# Fitting a two-helix minibinder to a Nostoc HPt domain

This site on an HPt domain-containing protein from Nostoc posed a problem of mixed chemistry. Its helices presented leucine, isoleucine, methionine and phenylalanine side chains bordered by acidic ones, so a binder had to cover a greasy surface while accommodating the carboxylates around it.

Target sequence: MSYQTSHPSDTQALEAVVEKFGIPNLHLVIDLRILQDLRTMLDSDGDQFVAELLDIYLTDAPLRVQMIKDAAANGERTKLQKAAHALRSPSVSIGAARLGMMCQSLEISADNQLWAELSQMINQIESEYRNVVKFITAYVSWGSKKEGESTR

Starting binder, 66 residues: SDEEIEEIRRELRIVHRLLRRVRRLRAEGNPENEEELAEARQRLWEPFVEVMERYIEIRREEEEEQ

Predicted complex (target, then binder):
Amino acid sequence: MSYQTSHPSDTQALEAVVEKFGIPNLHLVIDLRILQDLRTMLDSDGDQFVAELLDIYLTDAPLRVQMIKDAAANGERTKLQKAAHALRSPSVSIGAARLGMMCQSLEISADNQLWAELSQMINQIESEYRNVVKFITAYVSWGSKKEGESTR
Amino acid sequence: SDEEIEEIRRELRIVHRLLRRVRRLRAEGNPENEEELAEARQRLWEPFVEVMERYIEIRREEEEEQ
Repeated sequence: MSYQTSHPSDTQALEAVVEKFGIPNLHLVIDLRILQDLRTMLDSDGDQFVAELLDIYLTDAPLRVQMIKDAAANGERTKLQKAAHALRSPSVSIGAARLGMMCQSLEISADNQLWAELSQMINQIESEYRNVVKFITAYVSWGSKKEGESTR
Repeated sequence: SDEEIEEIRRELRIVHRLLRRVRRLRAEGNPENEEELAEARQRLWEPFVEVMERYIEIRREEEEEQ
């Protein structure tokens, strides 16, 4: 039930994202334990590492989502499979496990599923990707505001 | 184990250096660097994904032993 097995900053980030975007089942969008573990493993560099990594993810992931959409529009099952794989692995690695699972399902299904079913899977991926972007944007933004506000 | 986690930490420090290279190349914004930037992004993501797959598996195994 409680997502509060982690540090207070994770709880505040979760609350800020929920309030700002109204994302249902927020704990399923990003596994905050992954991000927090990355922060602690790199000691004083951890905050910078995570912020920089998420920035690159936000830059790269839209291109991969577009590759999925383009492959589907062109009826190219092998390209679709490769594009789904290319989005899955980075997503899992930053804690976006649900997006990763959706990408894995698409990757497995690309070769032999009906295009109507693949289209539905792609729509779900796009929706979940937007949830991930909203979460990351709020998470990074909240981190900046928290540092400034905590001086008060 | 502590030894496994310390290996993960060392690999993440390498990944951090690769990440900073990607950010530097992107900040330059030079179209002639596009192939170099694409290679640098792959050099970042491949080892990061690999180390995180190992970390996630280590965490999963430790939870099962408890």

All structures were computed, and every effect on binding was a judgement of a modelled interface rather than a measurement. Each step edited the working design, the best one so far, and was compared with it.

## 1. Binder positions 26 and 55

The binder was altered by Arg26→Lys and Tyr55→Lys. Arg26 had touched the target's Asp55, Ile56 and Thr59, while Tyr55 had lain against its Met41 and hydrogen-bonded to Asp37. The predicted grip loosened.

Lys26 kept only the salt bridge to Asp55, and Lys55 paired with Asp37 while still touching Met41. A flexible chain may have replaced the ring poorly, though either edit could have been responsible.

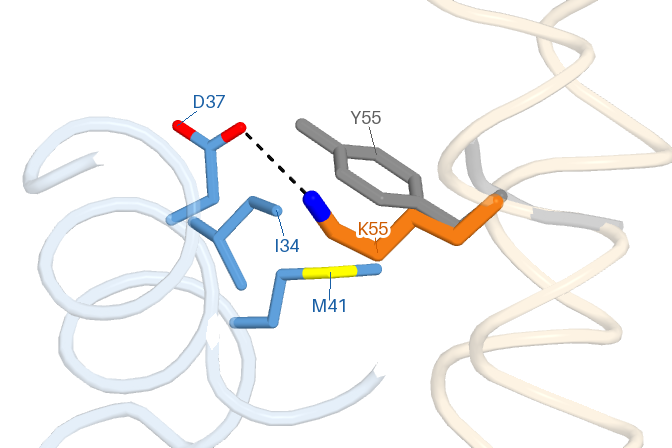
Tyr55→Lys beside target Asp37 and Met41, with the old side chain gray, the new one orange and target residues blue. Only one of the repeated predictions is pictured each time, with dashes for its possible hydrogen bonds; some don't hold up in repeat predictions, and the text doesn't count them.

## 2. Binder positions 49 and 55

Val49→Leu changed a residue resting on target Ser89, and Tyr55→Phe removed the hydroxyl bonded to target Asp37. With both applied, predicted binding went down.

Leu49 also reached target Val92, and Phe55 kept the ring's packing. The missing hydrogen bond was a plausible cause, but it was not isolated.

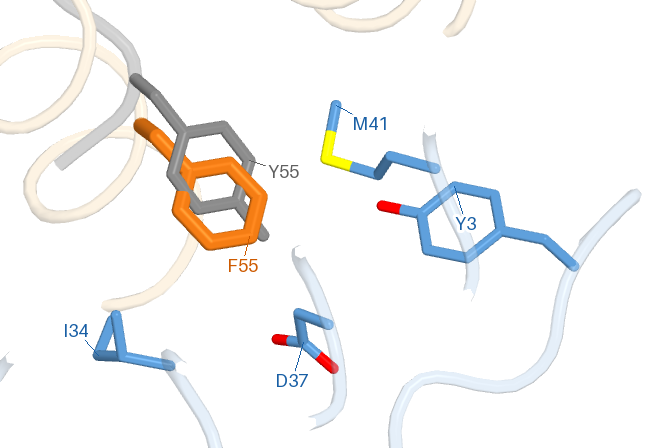
Tyr55→Phe near target Ile34, Asp37 and Met41.

## 3. Binder positions 8 and 45

Ile8→Trp came with Trp45→Ile. Ile8 had touched target Met41; Trp45 had packed against the target's Leu53, Ile56, Tyr57 and Pro90 and hydrogen-bonded to Asp60. The modelled complex seemed far more loosely bound.

Trp8 still met Met41, but Ile45 touched only Asp60, and binder Arg9 and Arg41 lost their polar links. Vacating the indole's hydrophobic seat probably contributed, as may the added bulk at position 8.

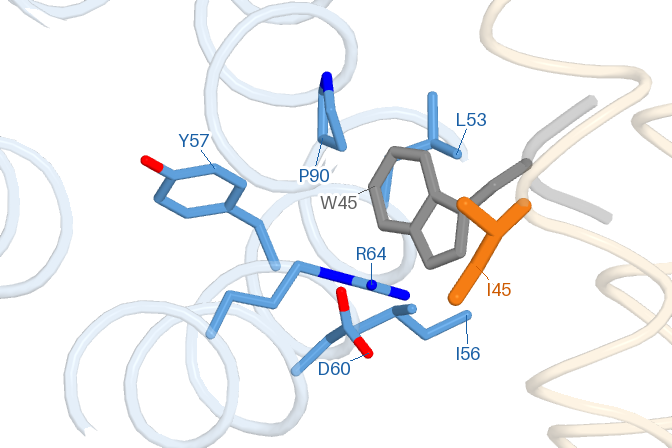
Trp45→Ile among target Leu53, Ile56, Tyr57, Asp60 and Pro90.

## 4. Binder position 47

Next came Pro47→Ser, at a second-helix residue with no steady target contact. The result was predicted to bind more tightly and became the working design.

Ser47 made no steady contact either, so contacts did not explain the gain. Proline lacks the amide hydrogen that helical bonding needs, and replacing it may have steadied the helix carrying binder Trp45 and Phe48.

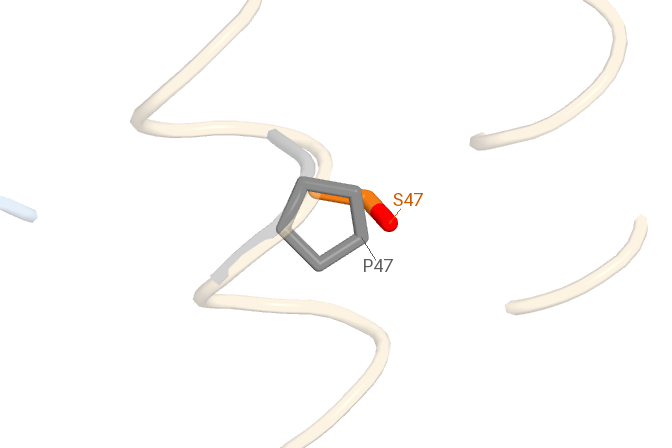
Pro47→Ser, with no target residue close enough to be drawn.

## 5. Binder positions 18 and 60

Leu18→Glu and Arg60→Glu altered one residue in each helix, neither in regular contact with the target. The computed grip stayed about as it was, and Pro47→Ser remained the only edit carried forward.

Neither glutamate engaged the target, which probably explained why the extra negative charge was tolerated.

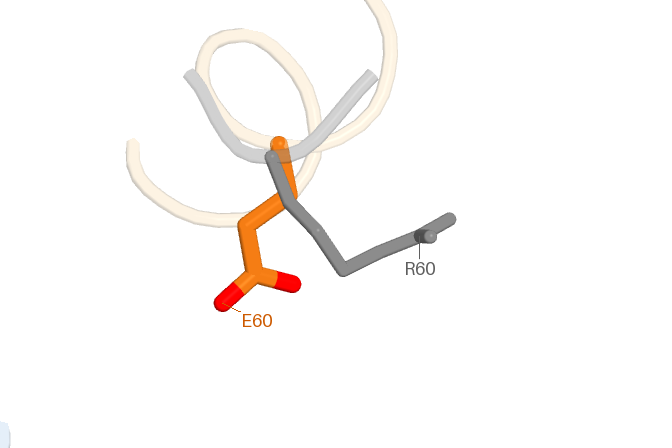
Arg60→Glu, with no target residue near enough to show.

## 6. Binder positions 23 and 48

Arg23→Gln replaced a salt-bridge partner of target Glu52 and Asp55, while Phe48→Arg replaced a ring nestled among the target's Leu38, Phe49, Leu53 and Ser93. With these applied, predicted binding fell sharply.

Gln23 merely rested on Glu52, Arg48 retained only Leu53, and binder Trp45 lost its own contact with Leu53. Putting charge into the hydrophobic centre was the likeliest cause, although the edits were not separated.

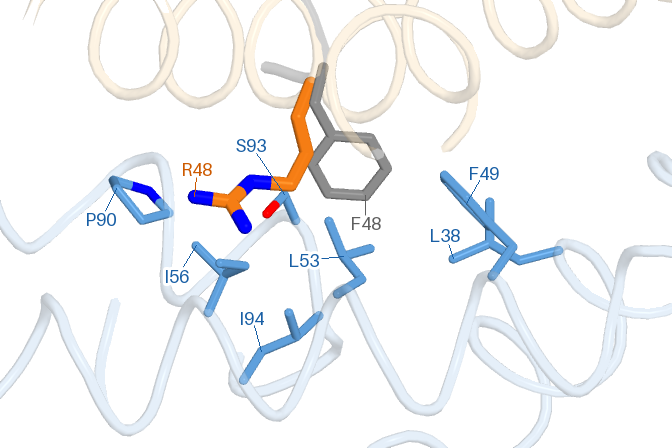
Phe48→Arg amid target Leu38, Phe49, Leu53 and Ser93.

## 7. Binder positions 20 and 48

Arg20→Glu accompanied Phe48→Tyr. Arg20 had bonded to target Gln48 and Glu52, and Phe48 had filled the hydrophobic centre. The modelled complex seemed about as tightly bound, so neither edit was kept.

Glu20 lost steady contact, whereas Tyr48 preserved the ring's packing and hydrogen-bonded to the backbone of target Ser93. Either both edits mattered little or their effects cancelled.

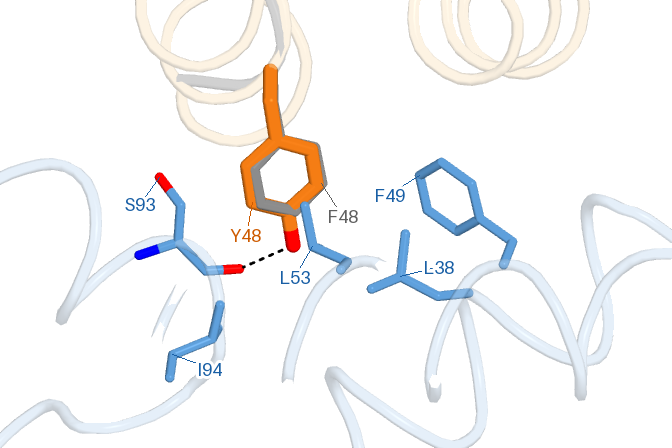
Phe48→Tyr with target Leu38, Phe49, Leu53 and Ser93.

## 8. Binder positions 8 and 16

This step evaluated Ile8→Val, beside target Met41, and His16→Phe, where the imidazole had lain on target Asp45 and Phe49. The binder was predicted to hold about as tightly as the working design, which stood.

Val8 still reached Met41, and Phe16 kept the histidine's partners while adding target Gln48. Both replacements apparently covered much the same surface.

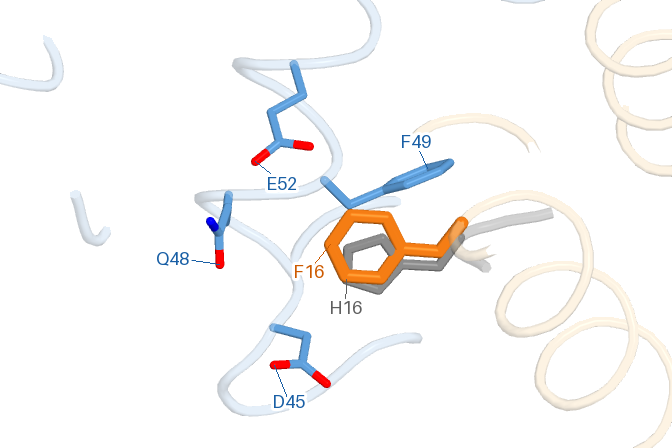
His16→Phe beside target Asp45, Gln48 and Phe49.

## 9. Binder position 45

The binder was altered by Trp45→Leu alone, exchanging the indole that had spanned target Leu53, Ile56, Tyr57 and Pro90 and bonded to Asp60. Its predicted grip loosened.

Leu45 touched only Asp60, and binder Phe48 slipped off target Phe49. In this background, leucine seemed too small to fill the space, and it could not donate the hydrogen bond.

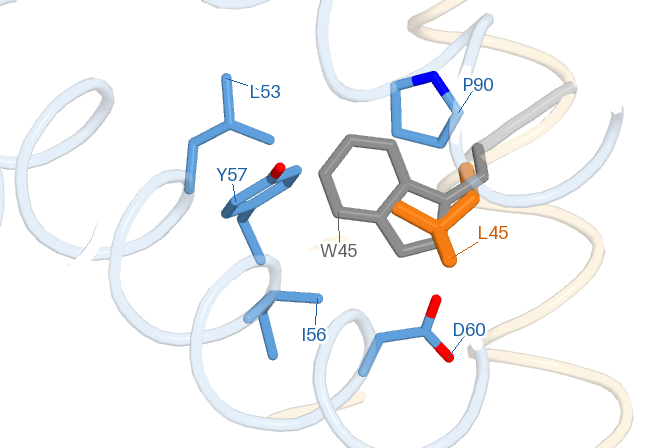
Trp45→Leu with target Leu53, Ile56, Tyr57, Asp60 and Pro90.

## 10. Binder positions 26 and 41

Arg26→Glu and Arg41→Leu replaced arginines that had formed salt bridges with target Asp55 and Asp60, respectively. With both applied, predicted binding stayed roughly flat, and the working design was retained.

The new residues only grazed the target, while binder Val22 and Leu44 settled against target Ile56. That packing may have compensated, or the bridges may have been worth little, as is common near solvent.

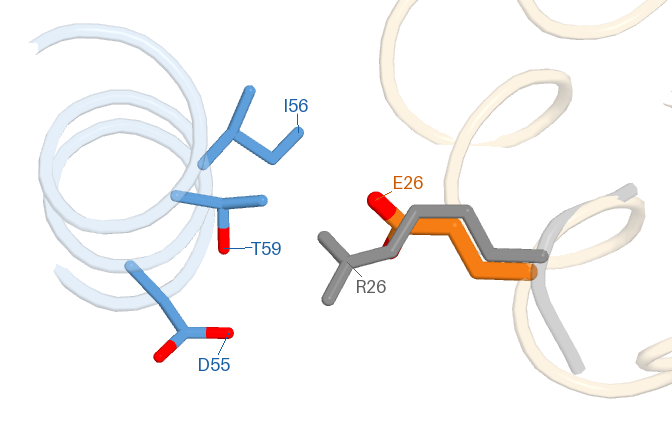
Arg26→Glu near target Asp55, Ile56 and Thr59.

## 11. Binder positions 62 and 66

Glu62→Arg and Gln66→Asp changed the binder's C-terminal end, where neither original residue had a lasting target contact. The modelled complex seemed just as tightly bound, and the edits were set aside.

The replacements found no steady partners either, suggesting that these positions lay outside the interface.

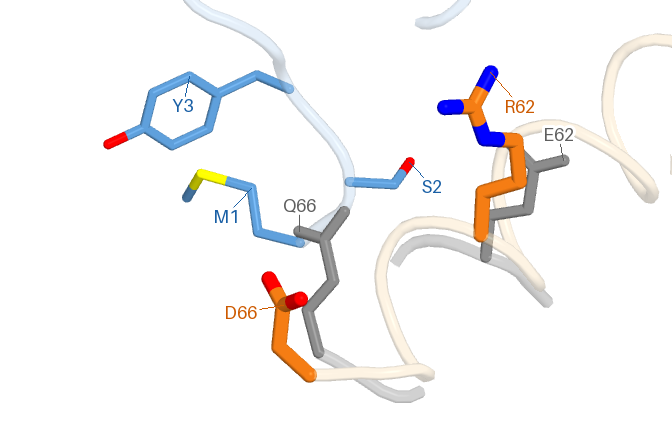
Glu62→Arg and Gln66→Asp with target Met1, Ser2 and Tyr3.

## 12. Binder positions 9 and 23

Arg9→Trp was evaluated with Arg23→Lys. Arg9 had packed against target Met41, hydrogen-bonded to its backbone and paired with Asp43; Arg23 had bridged to target Glu52 and Asp55. The result was a looser predicted binder than the working design.

Trp9 and Lys23 kept only packing, on Met41 and Glu52 respectively, and binder Ile8 lost Met41. Losing Arg9's polar hold could have explained this, though the pair left the cause uncertain.

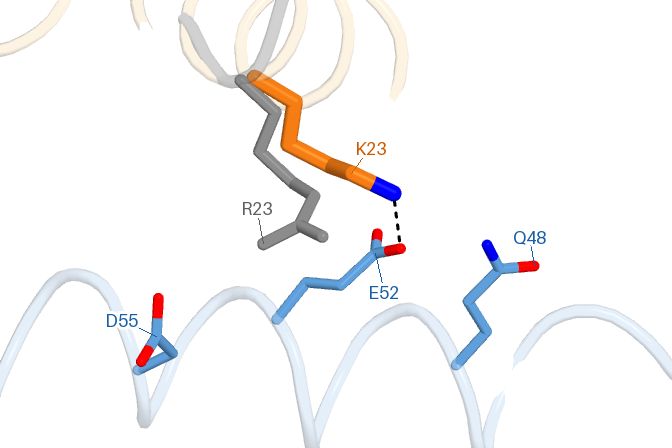
Arg23→Lys near target Gln48, Glu52 and Asp55.

## 13. Binder position 55

The sole edit was Tyr55→Thr, replacing the phenol that had covered target Met41 and bonded to Asp37. The computed grip loosened greatly.

Thr55 scarcely brushed Met41 and no longer engaged Asp37. Its hydroxyl presumably sat too near the backbone. Together with the lysine and phenylalanine variants, this suggested that the position needed reach, a ring and a hydroxyl in combination.

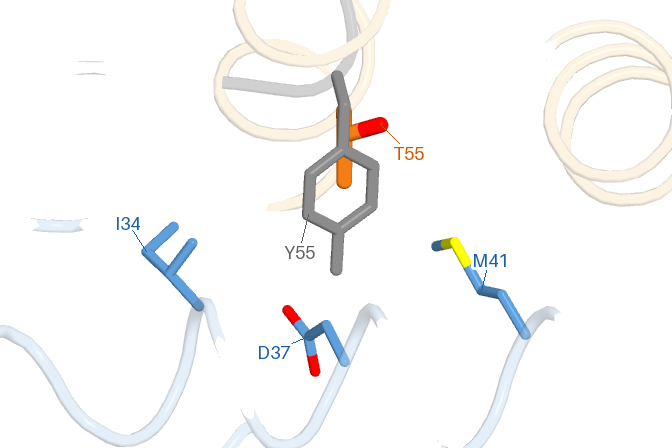
Tyr55→Thr beside target Ile34, Asp37 and Met41.

## 14. Binder positions 12 and 15

Leu12→Ile changed a residue lodged among target Leu38, Met41 and Leu42, and Val15→Leu changed one touching target Phe49. With these applied, predicted binding went down.

Ile12 kept Leu42 and gained Phe49 but abandoned Leu38 and Met41, while Leu15 had no steady contact. All these side chains were hydrophobic, so shape was the probable issue, at either position or both.

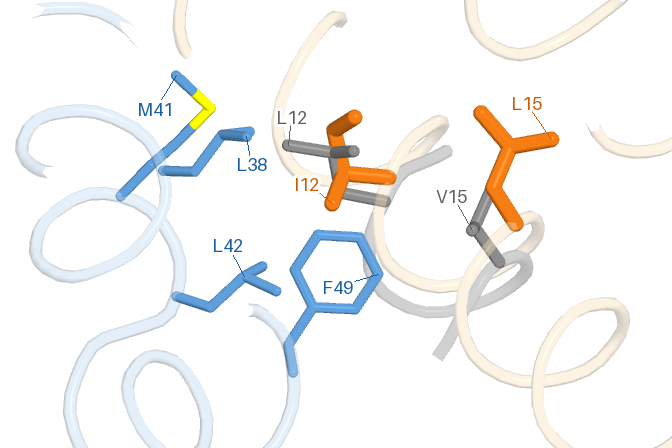
Leu12→Ile and Val15→Leu against target Leu38, Met41, Leu42 and Phe49.

## 15. Binder positions 20 and 26

Arg20→Gln and Arg26→Ala replaced residues that had engaged the target's Gln48 and Glu52, and its Asp55 and Ile56, respectively. The modelled complex seemed about as tightly bound, leaving the working design unchanged.

Neither replacement held a steady contact, although binder Leu44 picked up target Ile56. As in steps 7 and 10, these arginines appeared dispensable.

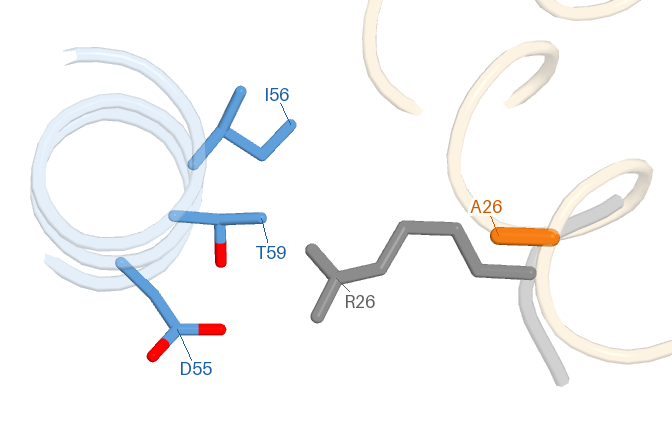
Arg26→Ala near target Asp55, Ile56 and Thr59.

## 16. Binder positions 23 and 56

Arg23→Met was evaluated with Ile56→Phe. Arg23 had paired with target Glu52 and Asp55, and the binder's Ile56 had touched only target Ile34. The result was predicted to bind more tightly and became the working design.

Met23 gave up the salt bridges but packed on target Glu52 and Ile56. Phe56 extended from Ile34 to target Val92 and Ser93, while binder Trp45 gained target Ile94. Broader nonpolar coverage probably helped, though neither edit could be credited alone.

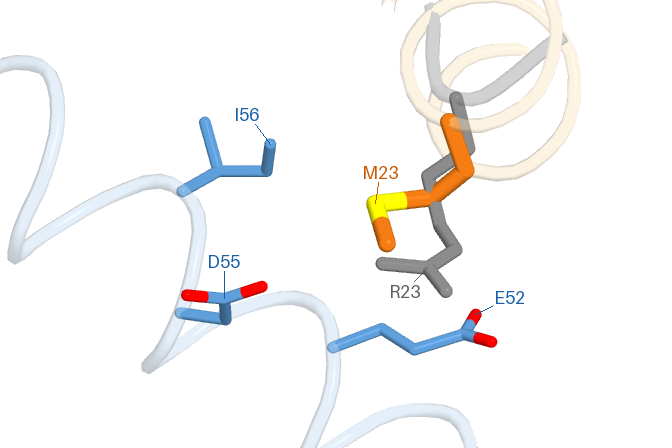
Arg23→Met against target Glu52, Asp55 and Ile56.

## 17. Binder positions 16 and 45

The binder was altered by His16→Phe and Trp45→Leu. His16 had rested on target Asp45 and Phe49, and Trp45 had occupied its hydrophobic seat beside target Asp60. The predicted grip stayed about the same, so the edits were not adopted.

Leu45 retained only target Ile56 and Asp60, while Phe16 added target Leu42, and binder Arg13 and Arg20 gained salt bridges. These contacts, or the edits from step 16, may have offset the penalty seen in step 9.

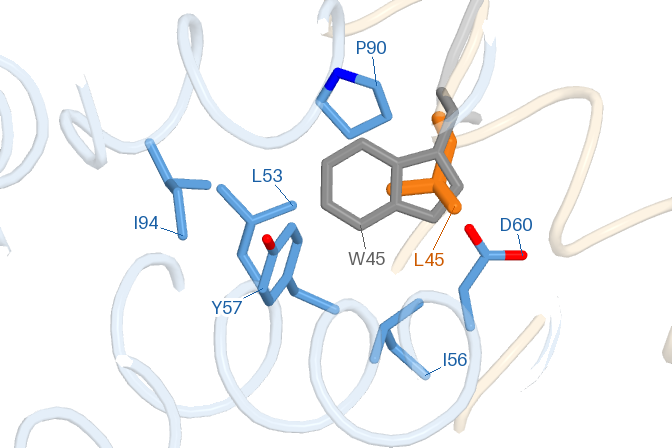
Trp45→Leu among target Leu53, Ile56, Tyr57, Asp60, Pro90 and Ile94.

## What the target wanted

The best design carried Arg23→Met, Pro47→Ser and Ile56→Phe. It was predicted to bind more tightly than the start, with a confidently modelled interface.

Final binder: SDEEIEEIRRELRIVHRLLRRVMRLRAEGNPENEEELAEARQRLWESFVEVMERYFEIRREEEEEQ

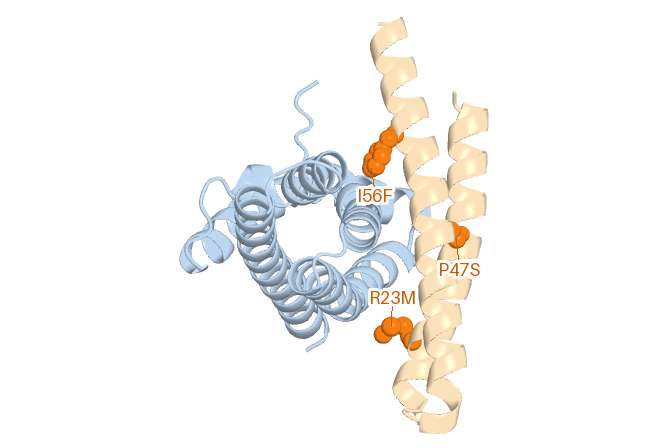
The final complex, with the target pale blue, the binder pale orange and side chains changed from the start as orange spheres.

The predictions favored an aromatic second helix. Binder position 55 wanted tyrosine against target Asp37 and Met41, and position 48 suited phenylalanine or tyrosine over target Leu38, Phe49 and Leu53. Tryptophan was the safest choice at 45, although one background tolerated leucine. Serine outperformed proline at 47, and the pairing of Met23 with Phe56 widened the nonpolar footprint.

On the binder's first helix, the predictions supported keeping Leu12 and Val15 against the hydrophobic surface and Arg9 beside target Met41 and Asp43, though that evidence came from paired edits. Arginines at binder positions 20, 26 and 41 seemed optional despite the acidic rim. The changes to avoid were shortening Tyr55, placing charge at 48 and shrinking Trp45 without compensating contacts.